Client: How does a nanobody grip a helical surface where leucines and side-chain-free glycines lie among charged groups? My target is a DUF6966 domain-containing protein from Williamsia.

Target: MSDAGDGVDIPEHLLGLLQGFELALETAGENFWARRIGEIRAAIAVGDPYAVQRLFTSFGGSGSLNDLQLEGDVRRMSSEIYLIAKETWHQIRHAN

Starting nanobody: EVQLQASGGGLVQAGGSLRLSCAASGSIRSITGMAWYRQSPGKERELVAKSFSEFTLYADSVKGRFTISNDAAKNTVDLQMNSLKPEDTAVYYCNANVLRRVGGPYEIEDVWGQGTQVTVSS

Folding the sequences together gives this model.
């Protein structure tokens, strides 16, 4: 059942993944990124479409999530989140 | 509402095993993840293991000894605890993350089960 208004639906799966990823980053001692992911998650939850852009762009450039040398399940979490953020942001950009 | 029922605690000797089980009921479609936490006297509650999506997380202190598993058909999450040590002694709590949207923003709330005591004697 649709749970959003007009335009692009925010995938409920993404919010659960971000909460789990936030905890994974805390467990790995990556407190800066854990806090930033938590802030992005909260903004996405309230419907800020630019938070999805901020999430997507967190994976590129110097000082990005990719610089963290994540391994194992945390790396796979990061990759899945990236793909969902990319797709969701693409949909948001084209909804107009 | 989501309700959690935990079971399986007890007293065991070091090196032994226990299996905790947590059953969820109610609005279970809203659950995005389930976890076990523990709390020893004088310490803050800490994550032991979490299951969400296709992923699991473990505290470093339990990796290789504990296994979280879920059964989607029964909406249960179990924690198999092997090679138990005295430092694993704690009250263990089942946790579920529940996604809510009531005409407004999404929120993820924590739902907690009753604690179950695990005591590992040397």
């Amino acid at each position: 059942m649709s749970d959003a208004g007009d335009g692009v639906d925010i995938p409920e799966h993404l919010l659960g993944l971000l909460q789990g990823f936030e905890l994974a980053l805390e467990t790995a001692g990556e407190n800066f990124w854990a806090r930033r992911i938590g802030e992005i998650r909260a903004a996405i939850a309230v419907g800020d479409p630019y938070a999805v852009q901020r999430l997507f762009t967190s994976f590129g450039g110097s000082g990005s999530l990719n610089d963290l040398q994540l391994e194992g399940d945390v790396r796979r979490m990061s990759s899945e989140i990236y793909l969902i953020a990319k797709e969701t942001w693409h949909q948001i950009r084209h909804a107009n | 509402e989501v309700q959690l029922q935990a079971s399986g605690g007890g007293l065991v000797q070091a090196g032994g095993s226990l299996r905790l089980s947590c059953a969820a009921s109610g609005s279970i479609r809203s659950i995005t993840g389930m976890a076990w936490y523990r709390q020893s006297p004088g310490k803050e509650r800490e994550l032991v293991a979490k299951s969400f999506s296709e992923f699991t997380l473990y505290a470093d202190s339990v990796k290789g000894r504990f296994t979280i598993s879920n059964d989607a058909a029964k909406n249960t999450v179990d924690l198999q605890m092997n090679s138990l040590k005295p430092e694993d002694t704690a009250v263990y709590y089942c946790n579920a993350n529940v996604l809510r949207r009531v005409g407004g923003p999404y929120e993820i709330e924590d739902v907690w089960g009753q604690g179950t005591q695990v005591t590992v004697s040397s």

Consultant: It has to cover the nonpolar surface while leaving polar groups a partner or access to water. The structures and binding effects here are predictions, and experiments might disagree. Numbering runs sequentially along each chain, without an antibody scheme.

Client: All mutations are in the nanobody. What does p.Phe52Tyr do in CDR2?

Consultant: It brings a large predicted loss. Phe52 lies against target Leu17, Gly20 and Met77, whereas the tyrosine candidate cannot be placed reliably. With these neighbours, the added hydroxyl may lack room or a partner.

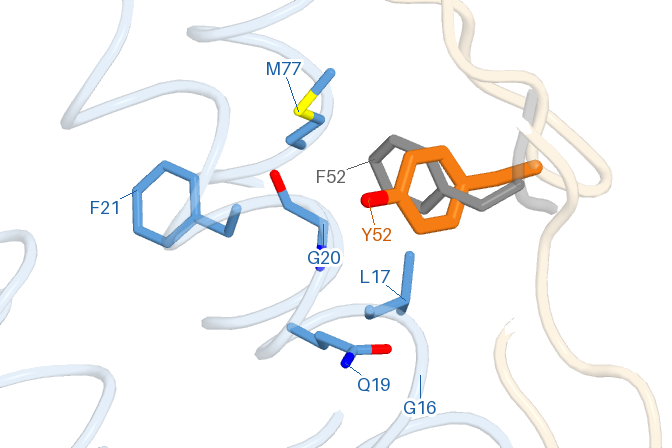
Close-up of p.Phe52Tyr laid onto the earlier pose, with the old side chain gray, the new one orange and target residues, including Leu17, Gly20 and Met77, blue. Here and below, any dashes link polar atoms that lie close in one sampled model; the text follows the consensus of the predictions, so the two can differ.

Client: And p.Ser53Lys in CDR2 with p.Asn97Thr in CDR3?

Consultant: The predicted loss is large. Ser53 grazes target Leu17 and Glu80, and Asn97 meets target Gln19. No dependable binding arrangement emerges for the pair, and neither mutation can be singled out.

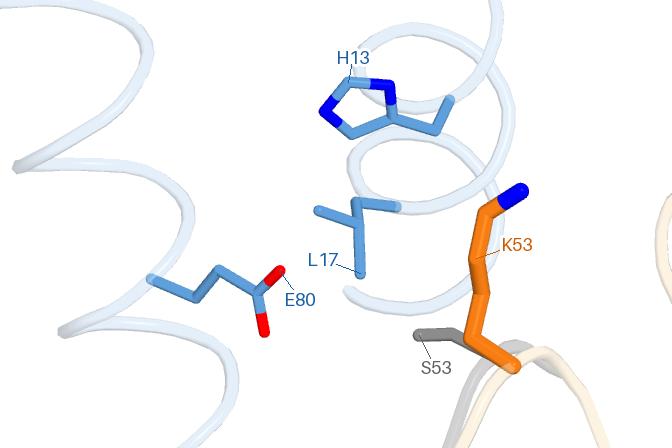
The p.Ser53Lys site with target His13, Leu17 and Glu80.

Client: What about p.Ser53Thr with p.Tyr106Asn in CDR3?

Consultant: Again, a large predicted loss. Tyr106 covers target Glu12, Leu15 and Ala45, with a backbone-to-backbone hydrogen bond to Ala45. The new contacts are uncertain, but removing the ring may sacrifice useful surface.

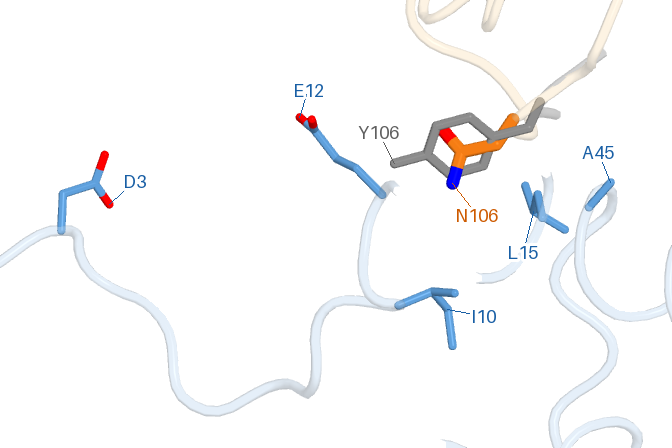
The p.Tyr106Asn site with target Glu12, Leu15 and Ala45.

Client: Suppose those positions take p.Ser53Arg and p.Tyr106Val.

Consultant: That also gives a large predicted loss. The nanobody shifts, and its Arg53 and Arg101 form salt bridges with target Glu80 and Glu12, respectively. Val106 keeps the backbone bond but otherwise rests only against target Leu15. The new charge pairs apparently cannot offset the reduced coverage or altered fit.

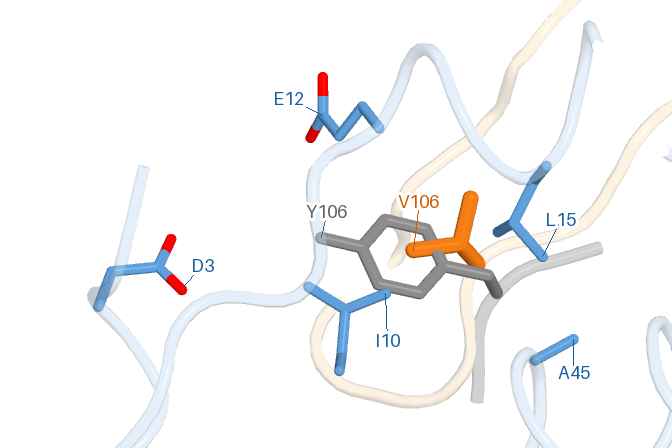
The p.Tyr106Val site with target Glu12, Leu15 and Ala45.

Client: How does p.Ser53Arg fare with p.Thr56Tyr, also in CDR2?

Consultant: This candidate shows a large predicted loss. The original residues make only glancing contact, Thr56 with target Asp73 and Met77. Two bulky replacements might disturb the loop, but without a trustworthy pose that is conjecture.

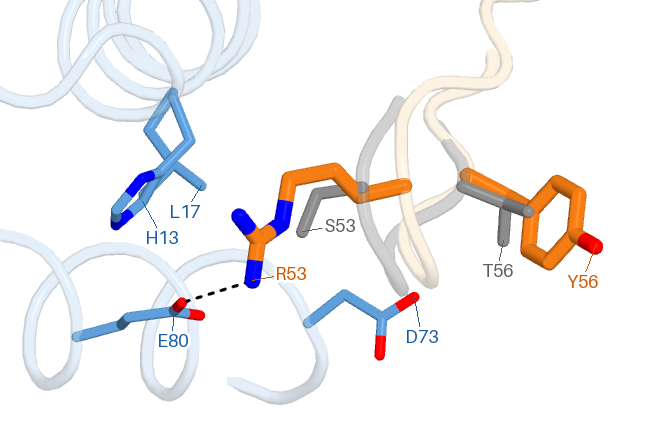
Mutations p.Ser53Arg and p.Thr56Tyr with target His13, Leu17, Asp73 and Glu80.

Client: And p.Leu57Ser in CDR2 with p.Asn97Gln?

Consultant: A large predicted loss follows. Leu57 sits against target Leu23 and Ala24, a nonpolar patch that small, polar serine probably covers poorly. The candidate's placement is unresolved, and Gln97 may share the blame.

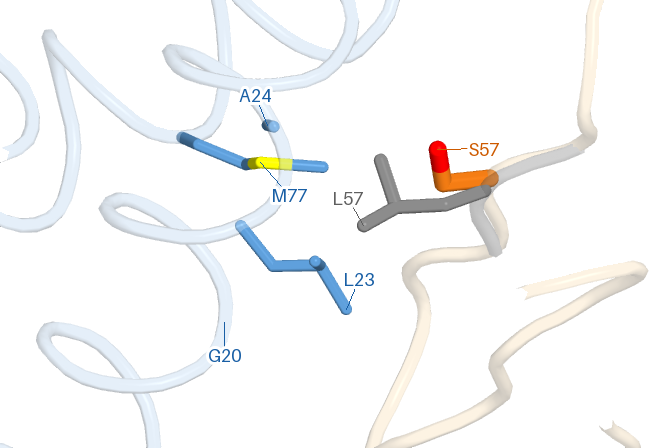
Mutation p.Leu57Ser laid onto the earlier pose, with target Gly20, Leu23, Ala24 and Met77.

Client: What happens with p.Ser53Gly alone?

Consultant: There is a predicted loss. Serine's faint contacts with target Leu17 and Glu80 disappear, and glycine makes no lasting ones. Extra loop flexibility could contribute.

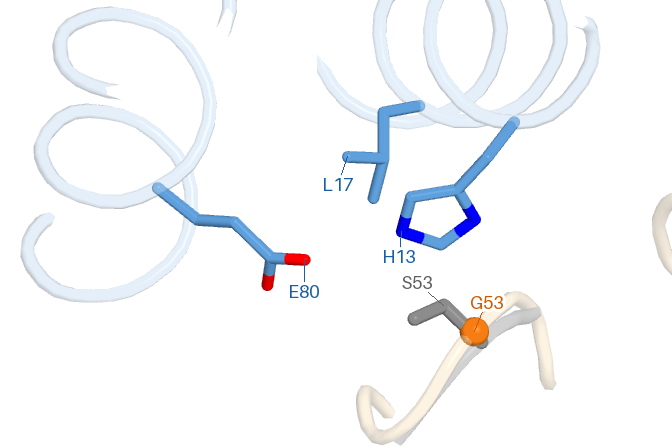
The p.Ser53Gly site with target His13, Leu17 and Glu80.

Client: What of p.Ser53Tyr with p.Tyr106His?

Consultant: Predicted binding is essentially unchanged. Tyr53 reaches target His13, Gly16 and Leu17 and hydrogen-bonds to the His13 backbone, while the binder's Thr56 backbone bonds to target Asp73. His106 keeps the backbone bond and its contacts with target Glu12 and Leu15, but covers less of Ala45. These effects may cancel, and the starting nanobody remains the best design so far.

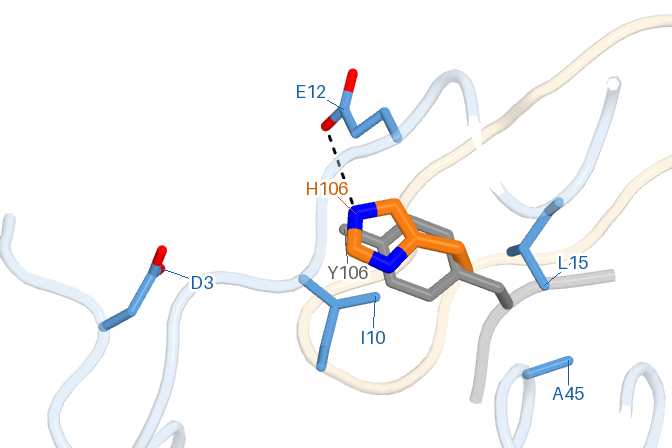
The p.Tyr106His site with target Glu12, Leu15 and Ala45.

Client: And p.Pro105Ile in CDR3?

Consultant: It gives a predicted gain and becomes the best design so far. Proline and isoleucine both touch target Val46, so the contacts alone don't explain it. The branched side chain may fit valine better, or removing proline may relax the loop.

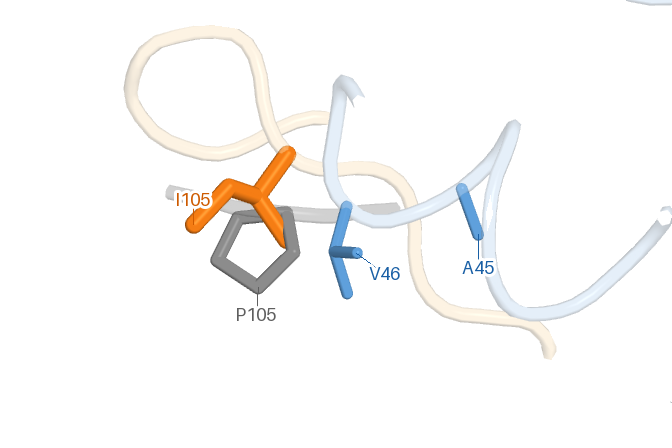
The p.Pro105Ile site with target Ala45 and Val46.

Client: With Ile105 carried forward, what do p.Phe52Val and p.Leu57Phe do?

Consultant: They leave predicted binding about level and are not kept. Val52 retains target Leu17 and Met77 but gives up Gly20. Phe57 keeps leucine's contacts with target Leu23 and Ala24, trading Thr27 for Gly20 and Val74, while binder Lys50 settles against Leu23. One ring may compensate for removal of the other.

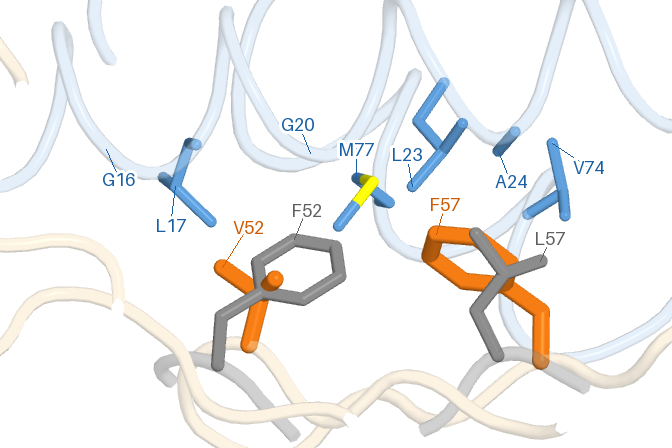
Mutations p.Leu57Phe and p.Phe52Val with target Leu17, Gly20, Leu23, Ala24, Val74 and Met77.

Client: How about p.Asn97His with p.Ile105Leu?

Consultant: The result is a large predicted loss. His97 presses more closely against target Gln19, and Leu105 still meets target Val46. Elsewhere, binder Leu99 loses target Glu12, and binder Ile108 leaves target Leu15 and Gln19 for Ala45. This CDR3 rearrangement seems to outweigh a new hydrogen bond from Lys50 to target Gln19 and a contact from Tyr106 to target Ile10.

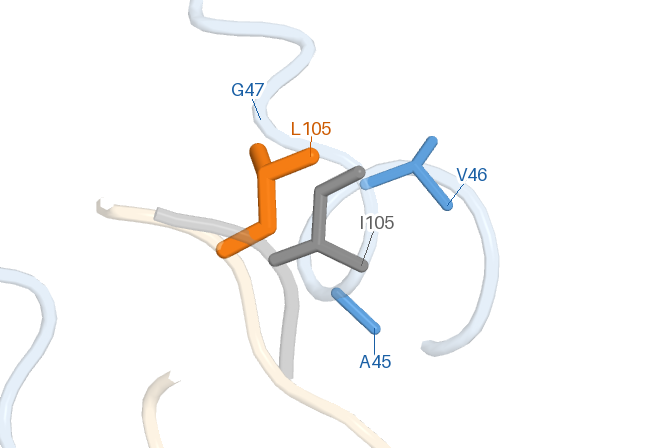
The p.Ile105Leu site with target Ala45, Val46 and Gly47.

Client: And p.Thr32Val in CDR1 with p.Asn97Thr?

Consultant: No appreciable change is predicted, so neither is retained. Val32 and Thr97 firm up marginal contacts with target Gly16 and Gln19, respectively. Binder Lys50 also hydrogen-bonds to Gln19, and Ile108 reaches target Arg41. Extra contacts need not mean stronger predicted binding.

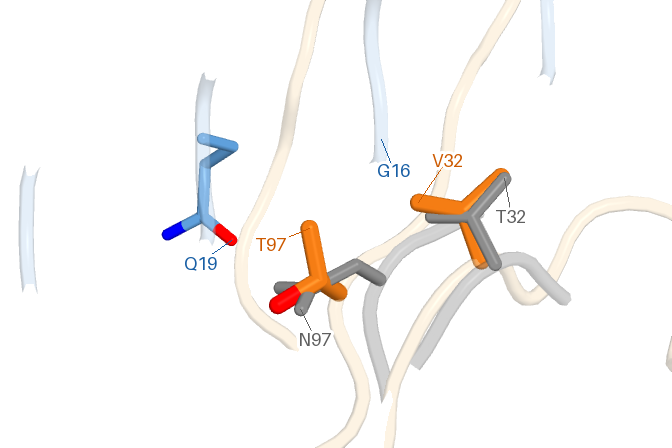
Mutations p.Thr32Val and p.Asn97Thr with target Gly16 and Gln19.

Client: What about p.Lys50Tyr with p.Leu57Phe, both in CDR2?

Consultant: Together they yield a predicted gain, making this the best design so far. Lys50 only skims target Gln19, Gly20 and Leu23, whereas Tyr50 rests against the latter two. Glycine leaves the helix surface open, which plausibly suits a flat ring. Phe57 holds target Leu23 and Ala24 and exchanges Thr27 for Val74 and Met77. Meanwhile, binder Phe52 moves from target Gly20 and Met77 to His13 and Gly16, and Leu99 loses target Leu15.

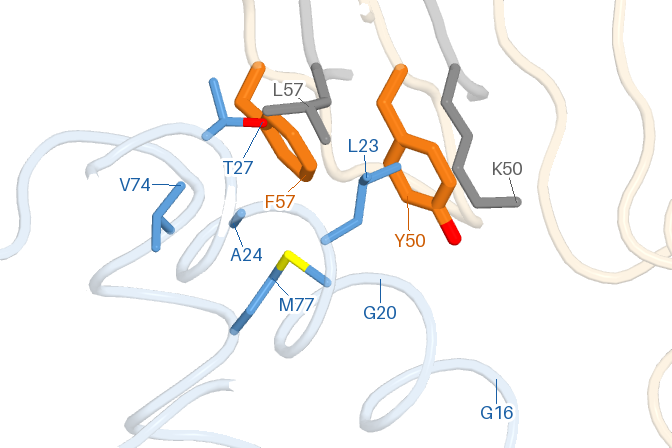
Mutations p.Leu57Phe and p.Lys50Tyr with target Gly20, Leu23, Ala24, Val74 and Met77.

Client: On that design, what comes of p.Phe52Tyr with p.Ile108Tyr in CDR3?

Consultant: A predicted gain, and both are carried forward. Tyr52 keeps the ring contacts with target His13, Gly16 and Leu17, adding hydrogen bonds to the His13 backbone and side chain. Where Ile108 meets only target Gln19, Tyr108 also reaches Leu15 and Arg41 and bonds to the Leu15 backbone. Binder Phe57 picks up target Gly20, and Leu99 regains target Leu15.

The same p.Phe52Tyr causes a large predicted loss in the starting nanobody. The ring's new location may offer its hydroxyl a partner, though its contribution cannot be separated from that of Tyr108.

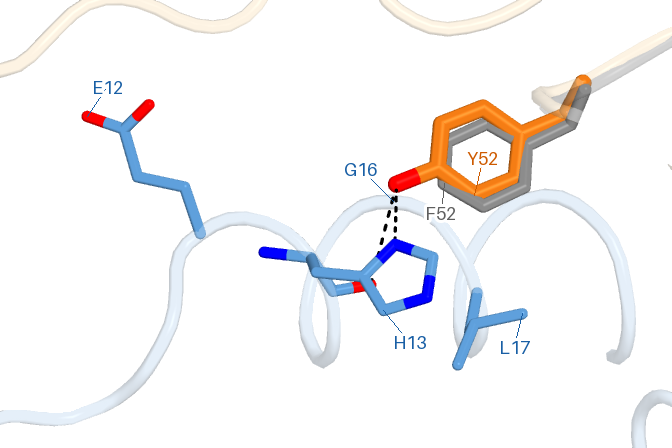
The p.Phe52Tyr site with target Glu12, His13, Gly16 and Leu17.

Client: And p.Asn97Leu with p.Gly104Asn, both in CDR3?

Consultant: That candidate shows a predicted loss. Position 97 touches target Gln19 either way, and neither residue at 104 engages the target consistently, so the contacts offer no explanation. The loop might favor glycine's backbone freedom.

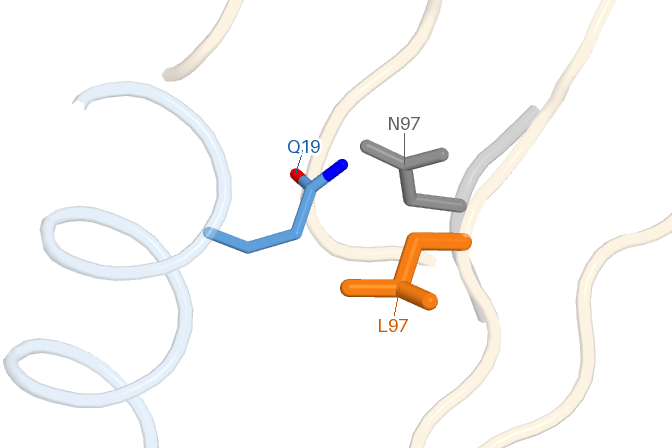
The p.Asn97Leu site with target Gln19.

Client: What does the reversion p.Tyr50Lys do?

Consultant: It produces a large predicted loss. The ring covering target Gly20 and Leu23 is gone, and no convincing complex emerges. As a lone mutation, it shows that this design depends on Tyr50 in the predictions.

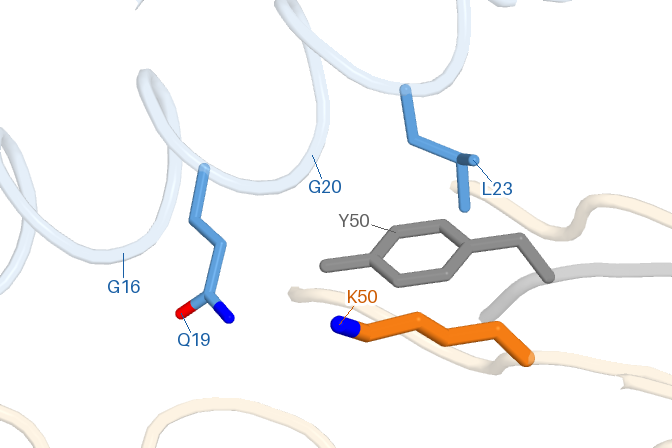
The p.Tyr50Lys site with target Gly16, Gln19, Gly20 and Leu23.

Client: And p.Tyr52Asp with p.Ser53Asn?

Consultant: The predicted loss is large. Tyr52 covers target His13, Gly16 and Leu17, while Ser53 just brushes His13. Their replacements cannot be located with confidence, but a short, charged aspartate probably substitutes poorly for the ring.

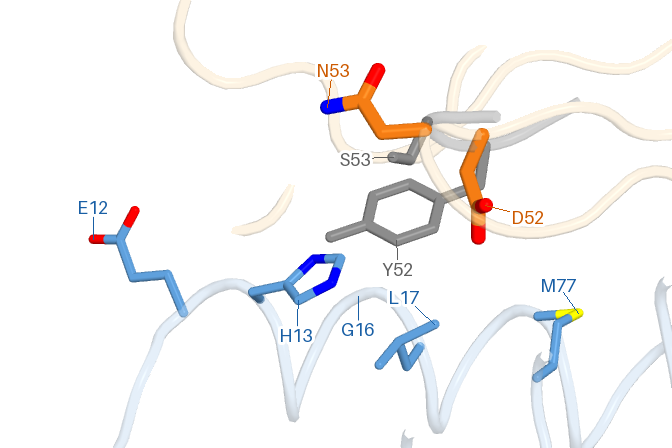
Mutations p.Tyr52Asp and p.Ser53Asn laid onto the earlier pose, with target His13, Gly16 and Leu17.

Client: Which design is best overall?

Consultant: The one combining p.Lys50Tyr, p.Phe52Tyr, p.Leu57Phe, p.Pro105Ile and p.Ile108Tyr. It shows a large predicted gain over the start, with a confidently modelled interface.

Its sequence: EVQLQASGGGLVQAGGSLRLSCAASGSIRSITGMAWYRQSPGKERELVAYSYSEFTFYADSVKGRFTISNDAAKNTVDLQMNSLKPEDTAVYYCNANVLRRVGGIYEYEDVWGQGTQVTVSS

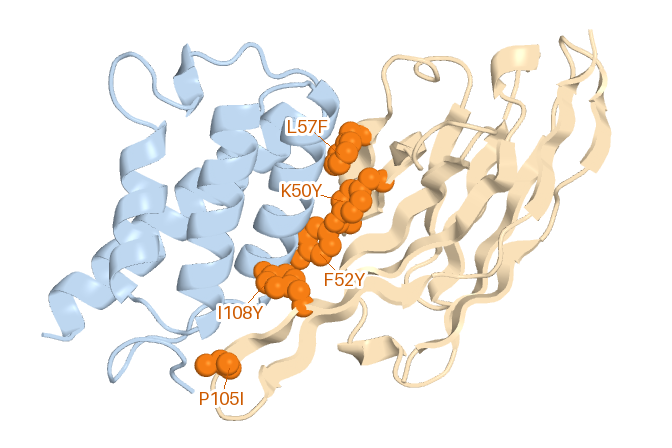
The whole final complex, with the target pale blue, the binder pale orange and side chains that differ from the start as orange spheres.

Client: So what does this target want from a binder?

Consultant: The predictions favor aromatic coverage of its helices. In CDR2, that means Tyr50 over target Gly20 and Leu23, Phe57 spanning target Leu23 to Met77, and Tyr52 where it can hydrogen-bond to target His13. The unchanged Phe55 adds contact around target Leu17 and Met77.

In CDR3, they favor Ile105 against target Val46, a ring at 106 beside target Glu12 and Leu15 with its backbone bonded to Ala45, and Tyr108 bonded to the target's Leu15 backbone. Support is most direct for Tyr50 and Ile105, each isolated by a single mutation.

They disfavor lysine at 50 once the surrounding rings are in place, glycine at 53, and combinations that put small polar residues at 52, 57 or 106 or trade ring coverage for salt bridges. A hydroxyl appears most welcome where the neighbouring residues bring it within reach of a partner.